# Side-chain requirements for a minibinder to an Alienimonas phosphohistidine phosphatase

The site studied on this phosphohistidine phosphatase from Alienimonas is formed largely by loops, in which acidic and basic side chains lie among small and aromatic ones. A helical binder must fit this irregular surface while compensating the polar groups it removes from water. All structures here were modelled, and every gain, loss or lack of change is a computed estimate rather than a measurement.

Target sequence: MRHAHAEDRAATDFDRPLSDRGLAEADAVGDALAEANLLPDVVLASPALRTATTAQRVAARLPGAPPVQTVPTLYCAGIAEHRAALQTCGNADAVLLIAHNPGVADHLAELGGVPIPCPPATCVAFEIPVDDWANLGPHVEATEVRRVGG

Starting 94-residue binder: SSNLEGSASPEDIEALIERTLSRLRRQIRERGPRRFAGHEGLDGVRREFMESLTRLYGPDAVEPDRLEEAIETLMYRANRLVREALAAAAAASQ

A model of the two together, with the target as the first chain:
């Protein structure tokens, strides 16, 4: 998932907050995931305010209230860092990863085999045939299940 | 109105990103990569890019959504450079 719409002004990039639009987008993604019964066991997020706030809003809408974990290596990172973070999730059935473009867009394109439009709050669910996240490799056979947000 | 000056083309933005990254590579060589690690180190790179963009093309050179995409690209590439340099430094000390 790419974080929701953020303000373009702040003292630092790390502290850029979600806009009012972004808060509504994050809530709507949470509601759409709950409606689709796509319930993550854990949420991994970049520690930036915009990604952490997106994660908190989404998780608050989910009936399981999954834990949100911030992963410092996800800040402005790519597919390799996303994979490394996912590889720590053990036997979790579902993981939601919330991070930044271009890394999110690149990762969705790799999983889907084609470019996927990735505006703020884009969330795409894939099914990946692994029994343990530690076995997640660089070339996986992924099946797209659902697109929400964006 | 239609006579706004200082519009930066996509090619102008890419060239400025590459120039900013070339300066970062030099600073990493001269000062080491550790001071550029983490979000605080990368924010200096963002600030340098924004100052250069404003100086060369004016304060409204790029519409907000295109500017966000440009900054995200810069920050991603800068982070990769710093991470690669940290990995190289760690390997050299083994």
């Amino acid at each position: 998932m790419r974080h929701a719409h953020a303000e373009d002004r702040a003292a630092t990039d790390f502290d850029r907050p979600l806009s009012d639009r972004g808060l509504a987008e994050a809530d709507a993604v949470g509601d759409a995931l709950a409606e689709a019964n796509l319930l993550p066991d854990v949420v991994l997020a970049s520690p930036a305010l915009r990604t952490a706030t997106t994660a908190q809003r989404v998780a608050a809408r989910l009936p399981g209230a999954p834990p949100v974990q911030t992963v410092p290596t996800l800040y402005c990172a790519g597919i390799a860092e996303h994979r490394a973070a996912l590889q720590t999730c053990g036997n979790a059935d579902a993981v939601l990863l919330i991070a930044h473009n271009p890394g999110v867009a690149d990762h969705l394109a790799e999983l889907g085999g084609v470019p996927i439009p990735c505006p703020p709050a884009t969330c795409v669910a894939f099914e990946i045939p692994v029994d343990d996240w530690a076995n997640l490799g660089p070339h996986v056979e992924a099946t797209e299940v659902r697109r929400v947000g964006g | 109105s239609s006579n706004l000056e200082g519009s930066a083309s996509p090619e102008d933005i890419e060239a400025l990103i590459e120039r900013t990254l070339s300066r970062l590579r030099r600073q990493i060589r001269e000062r080491g990569p550790r001071r550029f690690a983490g979000h605080e180190g990368l924010d200096g790179v963002r600030r340098e890019f924004m100052e250069s963009l404003t100086r060369l093309y004016g304060p409204d050179a790029v519409e907000p959504d295109r500017l966000e995409e440009a900054i995200e690209t810069l920050m991603y590439r800068a982070n990769r450079l710093v991470r690669e340099a940290l990995a190289a430094a760690a390997a050299a000390s083994q």

Each variant was compared with the parent sequence, the best design up to that point. Edited residues always belong to the binder, whose helices 2 and 3 faced the site.

## 1. P64->N/E72->A/Y76->K

All three edits fell in helix 3. P64 had grazed target D8, E72 had formed a salt bridge with target R2 and packed against N101, and Y76 had rested on target A77 and P102. Predicted binding was greatly reduced, and no reliable pose emerged. Losing both an ion pair and an aromatic contact may have left the helix poorly anchored.

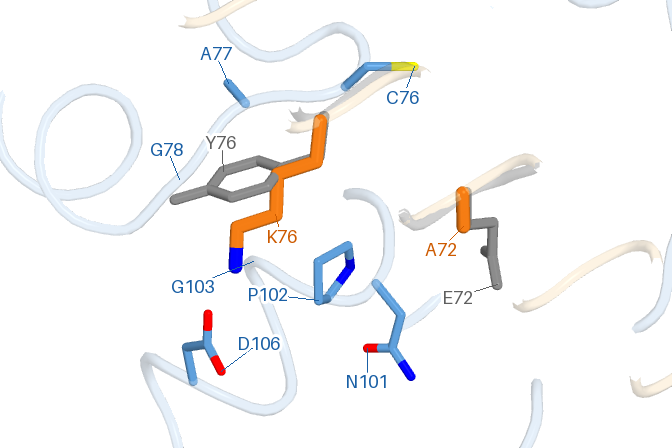
Y76->K and E72->A, overlaid on the earlier pose near target A77, N101 and P102, with old side chains gray, new ones orange and target residues blue. Only one of the repeated predictions is pictured each time, with dashes for its possible hydrogen bonds; only those that persist from model to model count as bonds in the text.

## 2. E69->V/E72->Q/R83->K

These edits replaced two glutamates paired with target R2 and an arginine paired with target E81. The variant was far inferior by the score. K83 kept its salt bridge, but V69 made no stable contact and Q72 only brushed target N101 and P102. Removing both negative charges from R2 was the likeliest cause.

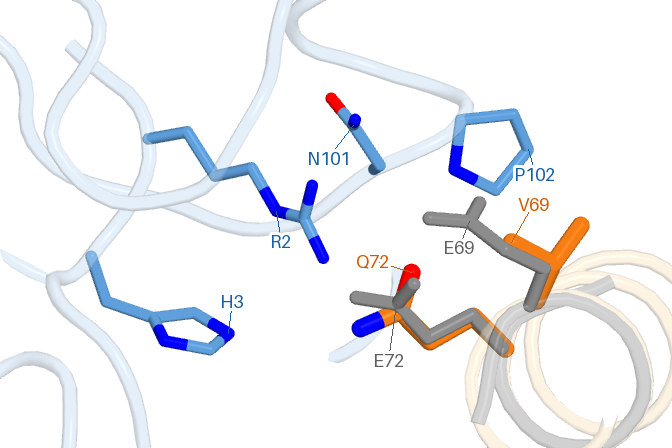
E72->Q and E69->V beside target R2, N101 and P102.

## 3. D43->N/P64->N

In helix 2, D43 had packed on target T12 and hydrogen-bonded to the D13 backbone; P64 lay at the edge of target D8. Predicted binding was essentially unchanged. N43 kept the packing without the hydrogen bond, N64 remained peripheral, and binder E72 gained a hydrogen bond to target H3. This tolerance suggested that position 64 was not the main problem in variant 1.

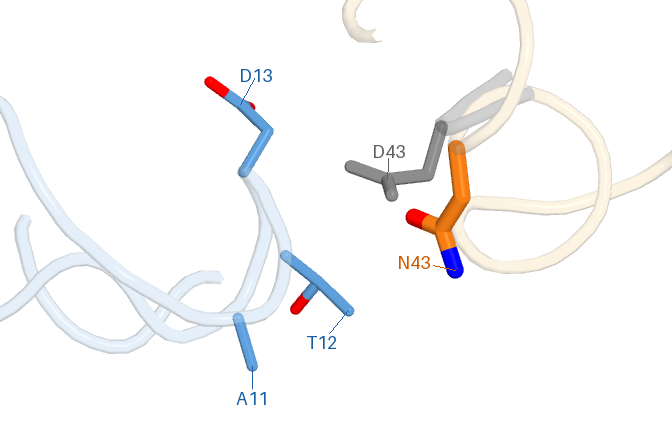
D43->N beside target A11, T12 and D13.

## 4. E68->D/Y76->R/R83->F

This variant altered the salt bridges from E68 to target R16 and from R83 to target E81, together with the ring covering target A77 and P102. Predicted binding fell sharply, and the binder could not be placed with confidence. As in variant 1, a cation had replaced Y76 over a nonpolar patch, a plausible but unisolated cause.

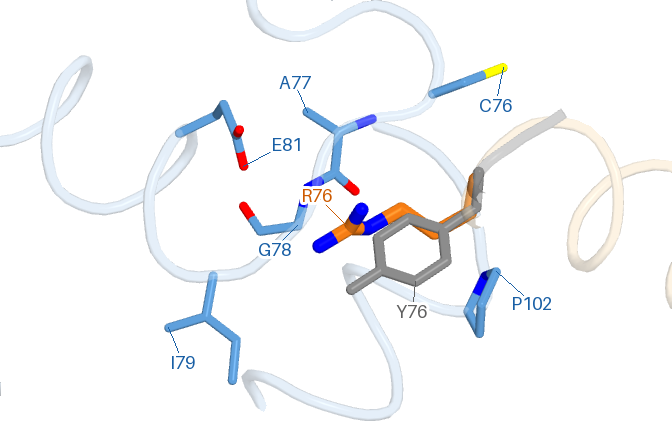
Y76->R near target C76, A77 and P102.

## 5. H39->K/E69->D/M75->R

H39 had packed on target F14 and Y75, E69 had paired with target R2, and M75 had lain against target D13 and C76. By the score, the result was much inferior. D69 kept its bridge, K39 retained only F14, and R75 packed on target Y75 and C76. Binder N79 lost both hydrogen bonds to the backbone of those two residues, suggesting that the long cations disturbed the fit.

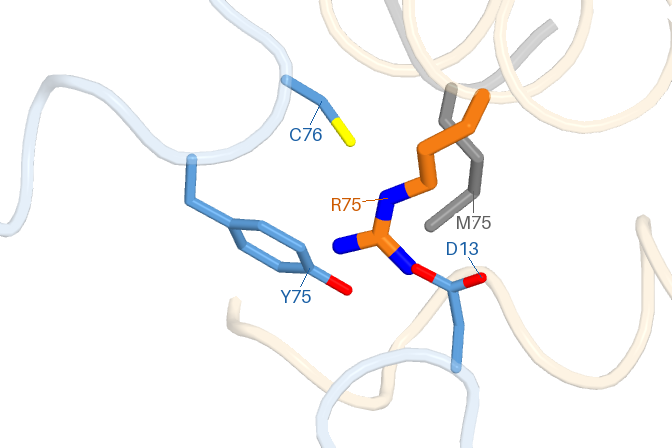
M75->R beside target D13, Y75 and C76.

## 6. E68->D/E69->D/R83->I

The glutamates paired with target R16 and R2 were shortened, and the arginine paired with target E81 became nonpolar. Predicted binding held level. Both aspartates kept their bridges, with D68 also reaching R2. I83 scarcely met E81, but binder R80 took over that salt bridge. Charge pairing apparently mattered more than which side chain supplied it.

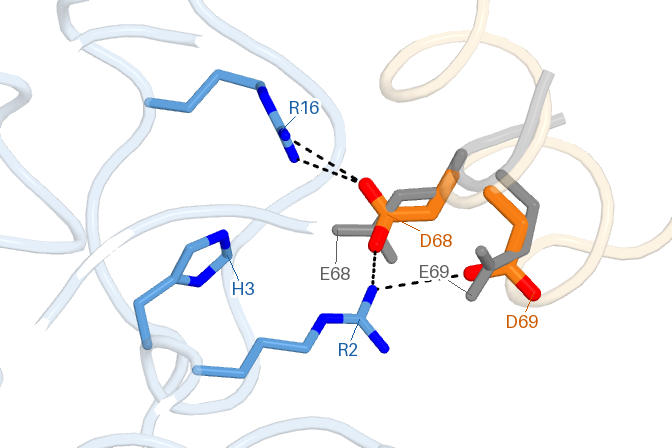
E68->D and E69->D near target R2, H3 and R16.

## 7. D43->P/R46->W/M75->A

All three original residues had contacted target D13: D43 through a backbone hydrogen bond, R46 and M75 through packing. A large reduction in predicted binding followed. W46 still packed on D13, whereas P43 touched only target T12 and A75 only target C76. Proline may have distorted helix 2, and alanine probably left space unfilled.

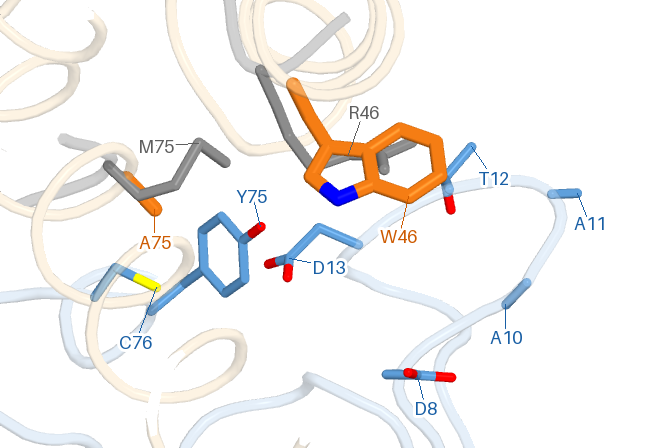
R46->W and M75->A near target T12, D13 and C76.

## 8. R46->K/R47->Q

R46 had packed on target D13, while R47 had no persistent partner. The variant was equivalent to the parent sequence by the score. K46 formed a salt bridge with D13 but also approached the positive target R16, and the contacts from binder D43 to the D13 backbone and binder E69 to target R2 lapsed. Gains and losses may have cancelled.

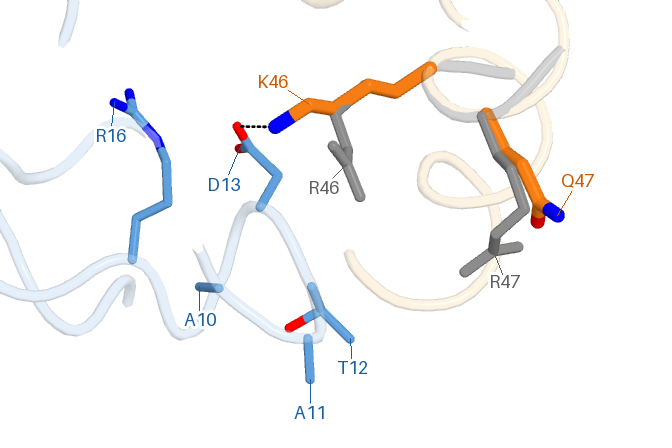
R46->K and R47->Q near target D13 and R16.

## 9. R46->K/M75->I

The same lysine edit was combined with replacement of M75, which had spanned target D13 and C76. Predicted binding was reduced. K46 stayed near target R16 without bridging to D13, and I75 packed on target Y75 and C76, leaving D13. Since K46 had been tolerated in variant 8, the shorter, branched isoleucine was the more likely liability.

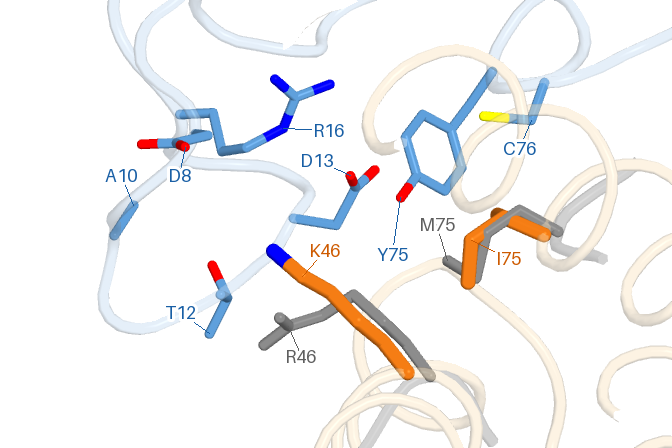
R46->K and M75->I near target D13, R16, Y75 and C76.

## 10. D43->E/R47->K

One edit lengthened the acid contacting target T12 and the D13 backbone; the other replaced the unengaged R47. Predicted binding was improved. E43 preserved both contacts, K47 brushed target A11, and binder M75 added packing on target Y75. A closer fit is possible, although these small differences did not clearly explain the gain. Both edits entered the parent sequence.

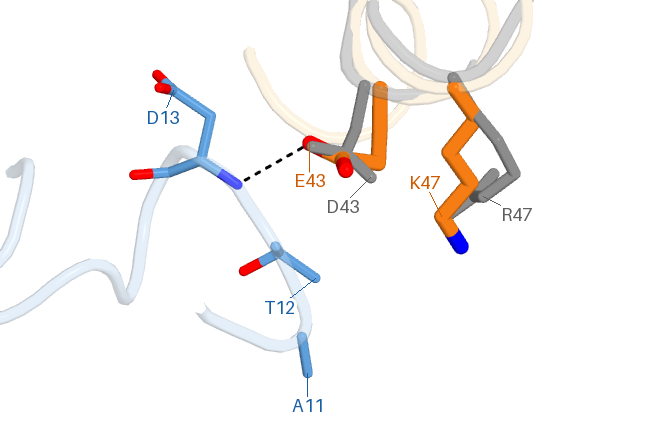
D43->E and R47->K beside target A11, T12 and D13.

## 11. A37->V/R46->Y

In the new parent sequence, R46 packed on target D13 and hydrogen-bonded to the A11 backbone; A37, in a loop, had no steady contact. Predicted binding showed no clear change. V37 remained unengaged, while Y46 bonded to the target A10 backbone and packed on T12 and D13. Binder M50 and P59 reached target R9, and binder L67 reached target D8, but E43 lost its hydrogen bond, perhaps offsetting these additions.

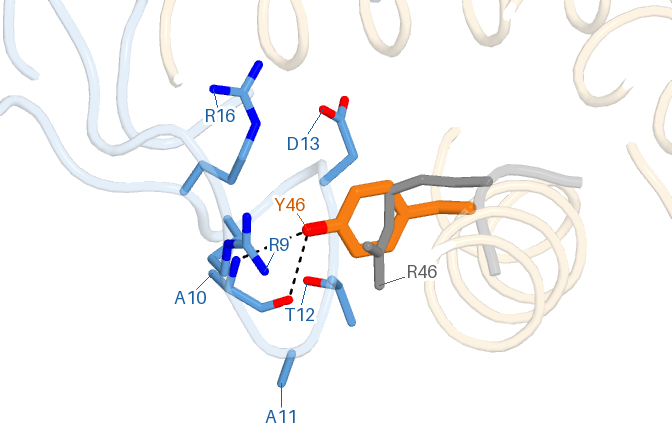
R46->Y beside target A10, T12 and D13.

## 12. R46->F/E69->F

Phenylalanine replaced both R46, which contacted target A11 and D13, and E69, which by now lacked a stable partner. The score again showed parity. F46 packed on target T12, D13 and R16, and F69 found no contact. Binder P59 and L67 engaged the loop as before, but E43 lost its hydrogen bond and M75 left target Y75. A ring at position 46 thus seemed acceptable without being sufficient.

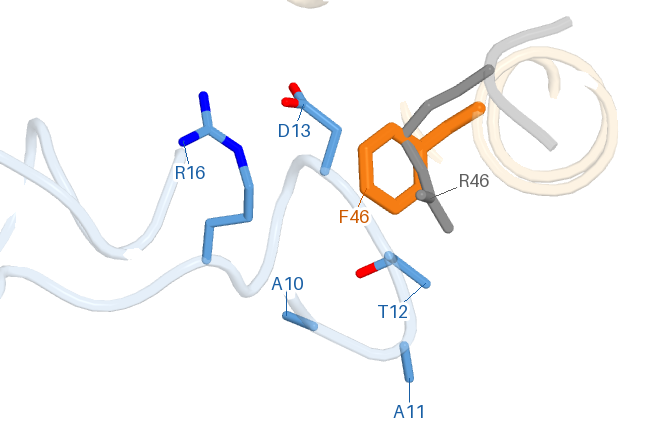
R46->F against target T12, D13 and R16.

## 13. E43->K/K47->M

These edits reversed the charge of E43, which contacted target T12 and the D13 backbone, and neutralised K47 beside target A11. The variant was inferior by the score. K43 kept the packing but lost the hydrogen bond, and M47 barely reached A11. Because variant 3 had tolerated losing that bond, the positive charge at 43 or the removal of K47 may have mattered more.

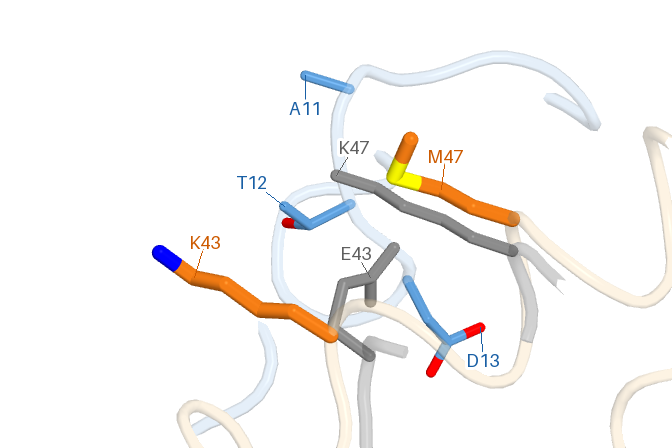
E43->K and K47->M beside target A11, T12 and D13.

## 14. G41->A/Y76->M

G41 had made no lasting contact, and Y76 had covered target A77 and P102. Predicted binding declined. A41 stayed unengaged, and M76 kept both partners while adding target C76; however, binder R46 withdrew from target D13 and binder M75 from target Y75. A flexible chain may have seated the helix less well than a flat ring, though an effect of A41 could not be excluded.

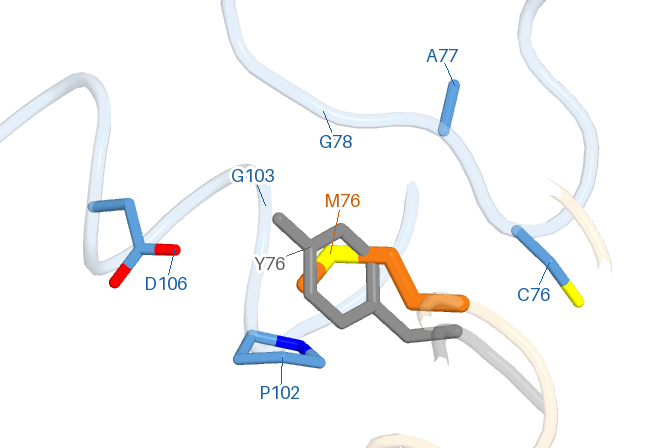
Y76->M near target C76, A77 and P102.

## 15. E43->W/R83->Q

Two charges were removed: E43, beside target T12 and D13, and R83, paired with target E81. Predicted binding was strongly reduced. W43 packed on T12 and hydrogen-bonded to the target A11 backbone, while binder R46 bridged to D13 but came close to target R16. Q83 lost E81, and no substitute bridge appeared as it had in variant 6. That loss, the bulk of tryptophan, or both may have been responsible.

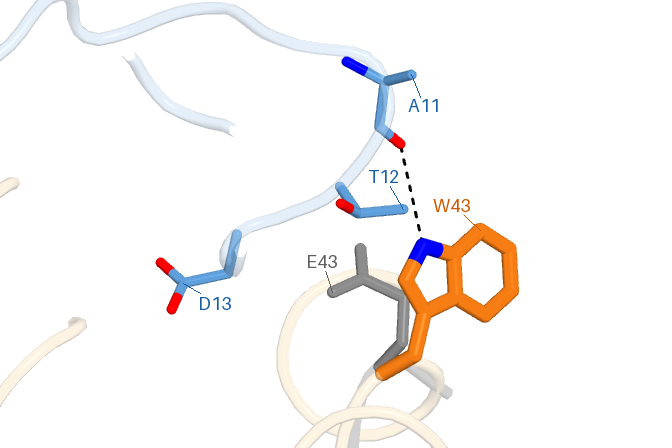
E43->W beside target A11, T12 and D13.

## 16. E43->D/R46->Y/T54->D

E43 and R46 had hydrogen-bonded to the backbone of target D13 and A11, respectively, whereas T54, further along helix 2, had no stable contact. The variant was superior by the score and became the parent sequence. D43 retained packing on target T12. Y46 hydrogen-bonded to the backbone of target D8 and A10 and packed on T12, D13 and R16. D54 formed a salt bridge with target R9, which binder M50 and P59 also contacted. Since Y46 had brought no gain in variant 11, the new bridge or the shorter acid at 43 probably contributed, though neither was isolated.

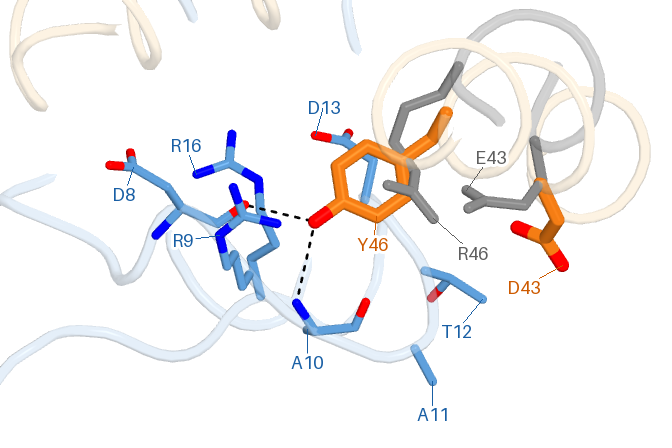
R46->Y and E43->D near target D8, A10, T12, D13 and R16.

## What the target favors

Variant 16 was the best design overall, with a confidently modelled interface and predicted binding greatly improved over the start. Its net edits were R46->Y/R47->K/T54->D.

Final sequence: SSNLEGSASPEDIEALIERTLSRLRRQIRERGPRRFAGHEGLDGVYKEFMESLDRLYGPDAVEPDRLEEAIETLMYRANRLVREALAAAAAASQ

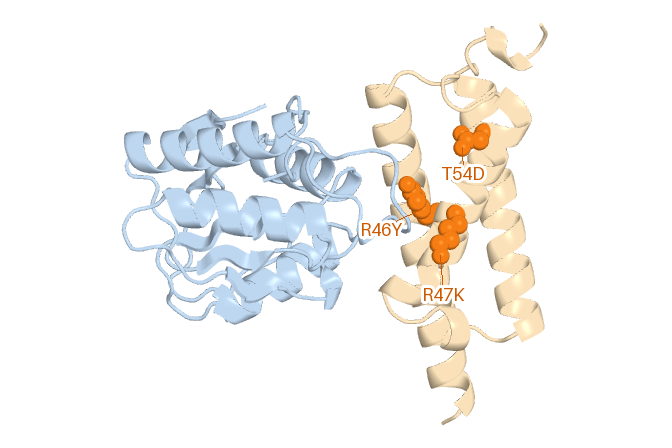
The final complex, with the target pale blue, the binder pale orange and side chains that differ from the start as orange spheres.

The predictions favored a binder that packs against the loops and pairs their charges. In helix 3, this meant methionine at 75 against target D13 and C76, tyrosine at 76 over target A77 and P102, and asparagine at 79 bonding to the target backbone. Around these, acids at 68 and 72 met target R16 and R2, and an arginine at 83, or alternatively 80, met target E81. Position 69 was more permissive.

In helix 2, the favored combination was histidine at 39 on target F14 and Y75, a small polar or acidic residue at 43, tyrosine at 46 for both packing and hydrogen bonding, and an acid at 54 facing target R9. As the edits always came in groups, the cautions are provisional: the predictions argued against replacing M75 or Y76, placing proline, lysine or tryptophan at 43, and leaving target R2 or E81 without an opposite charge.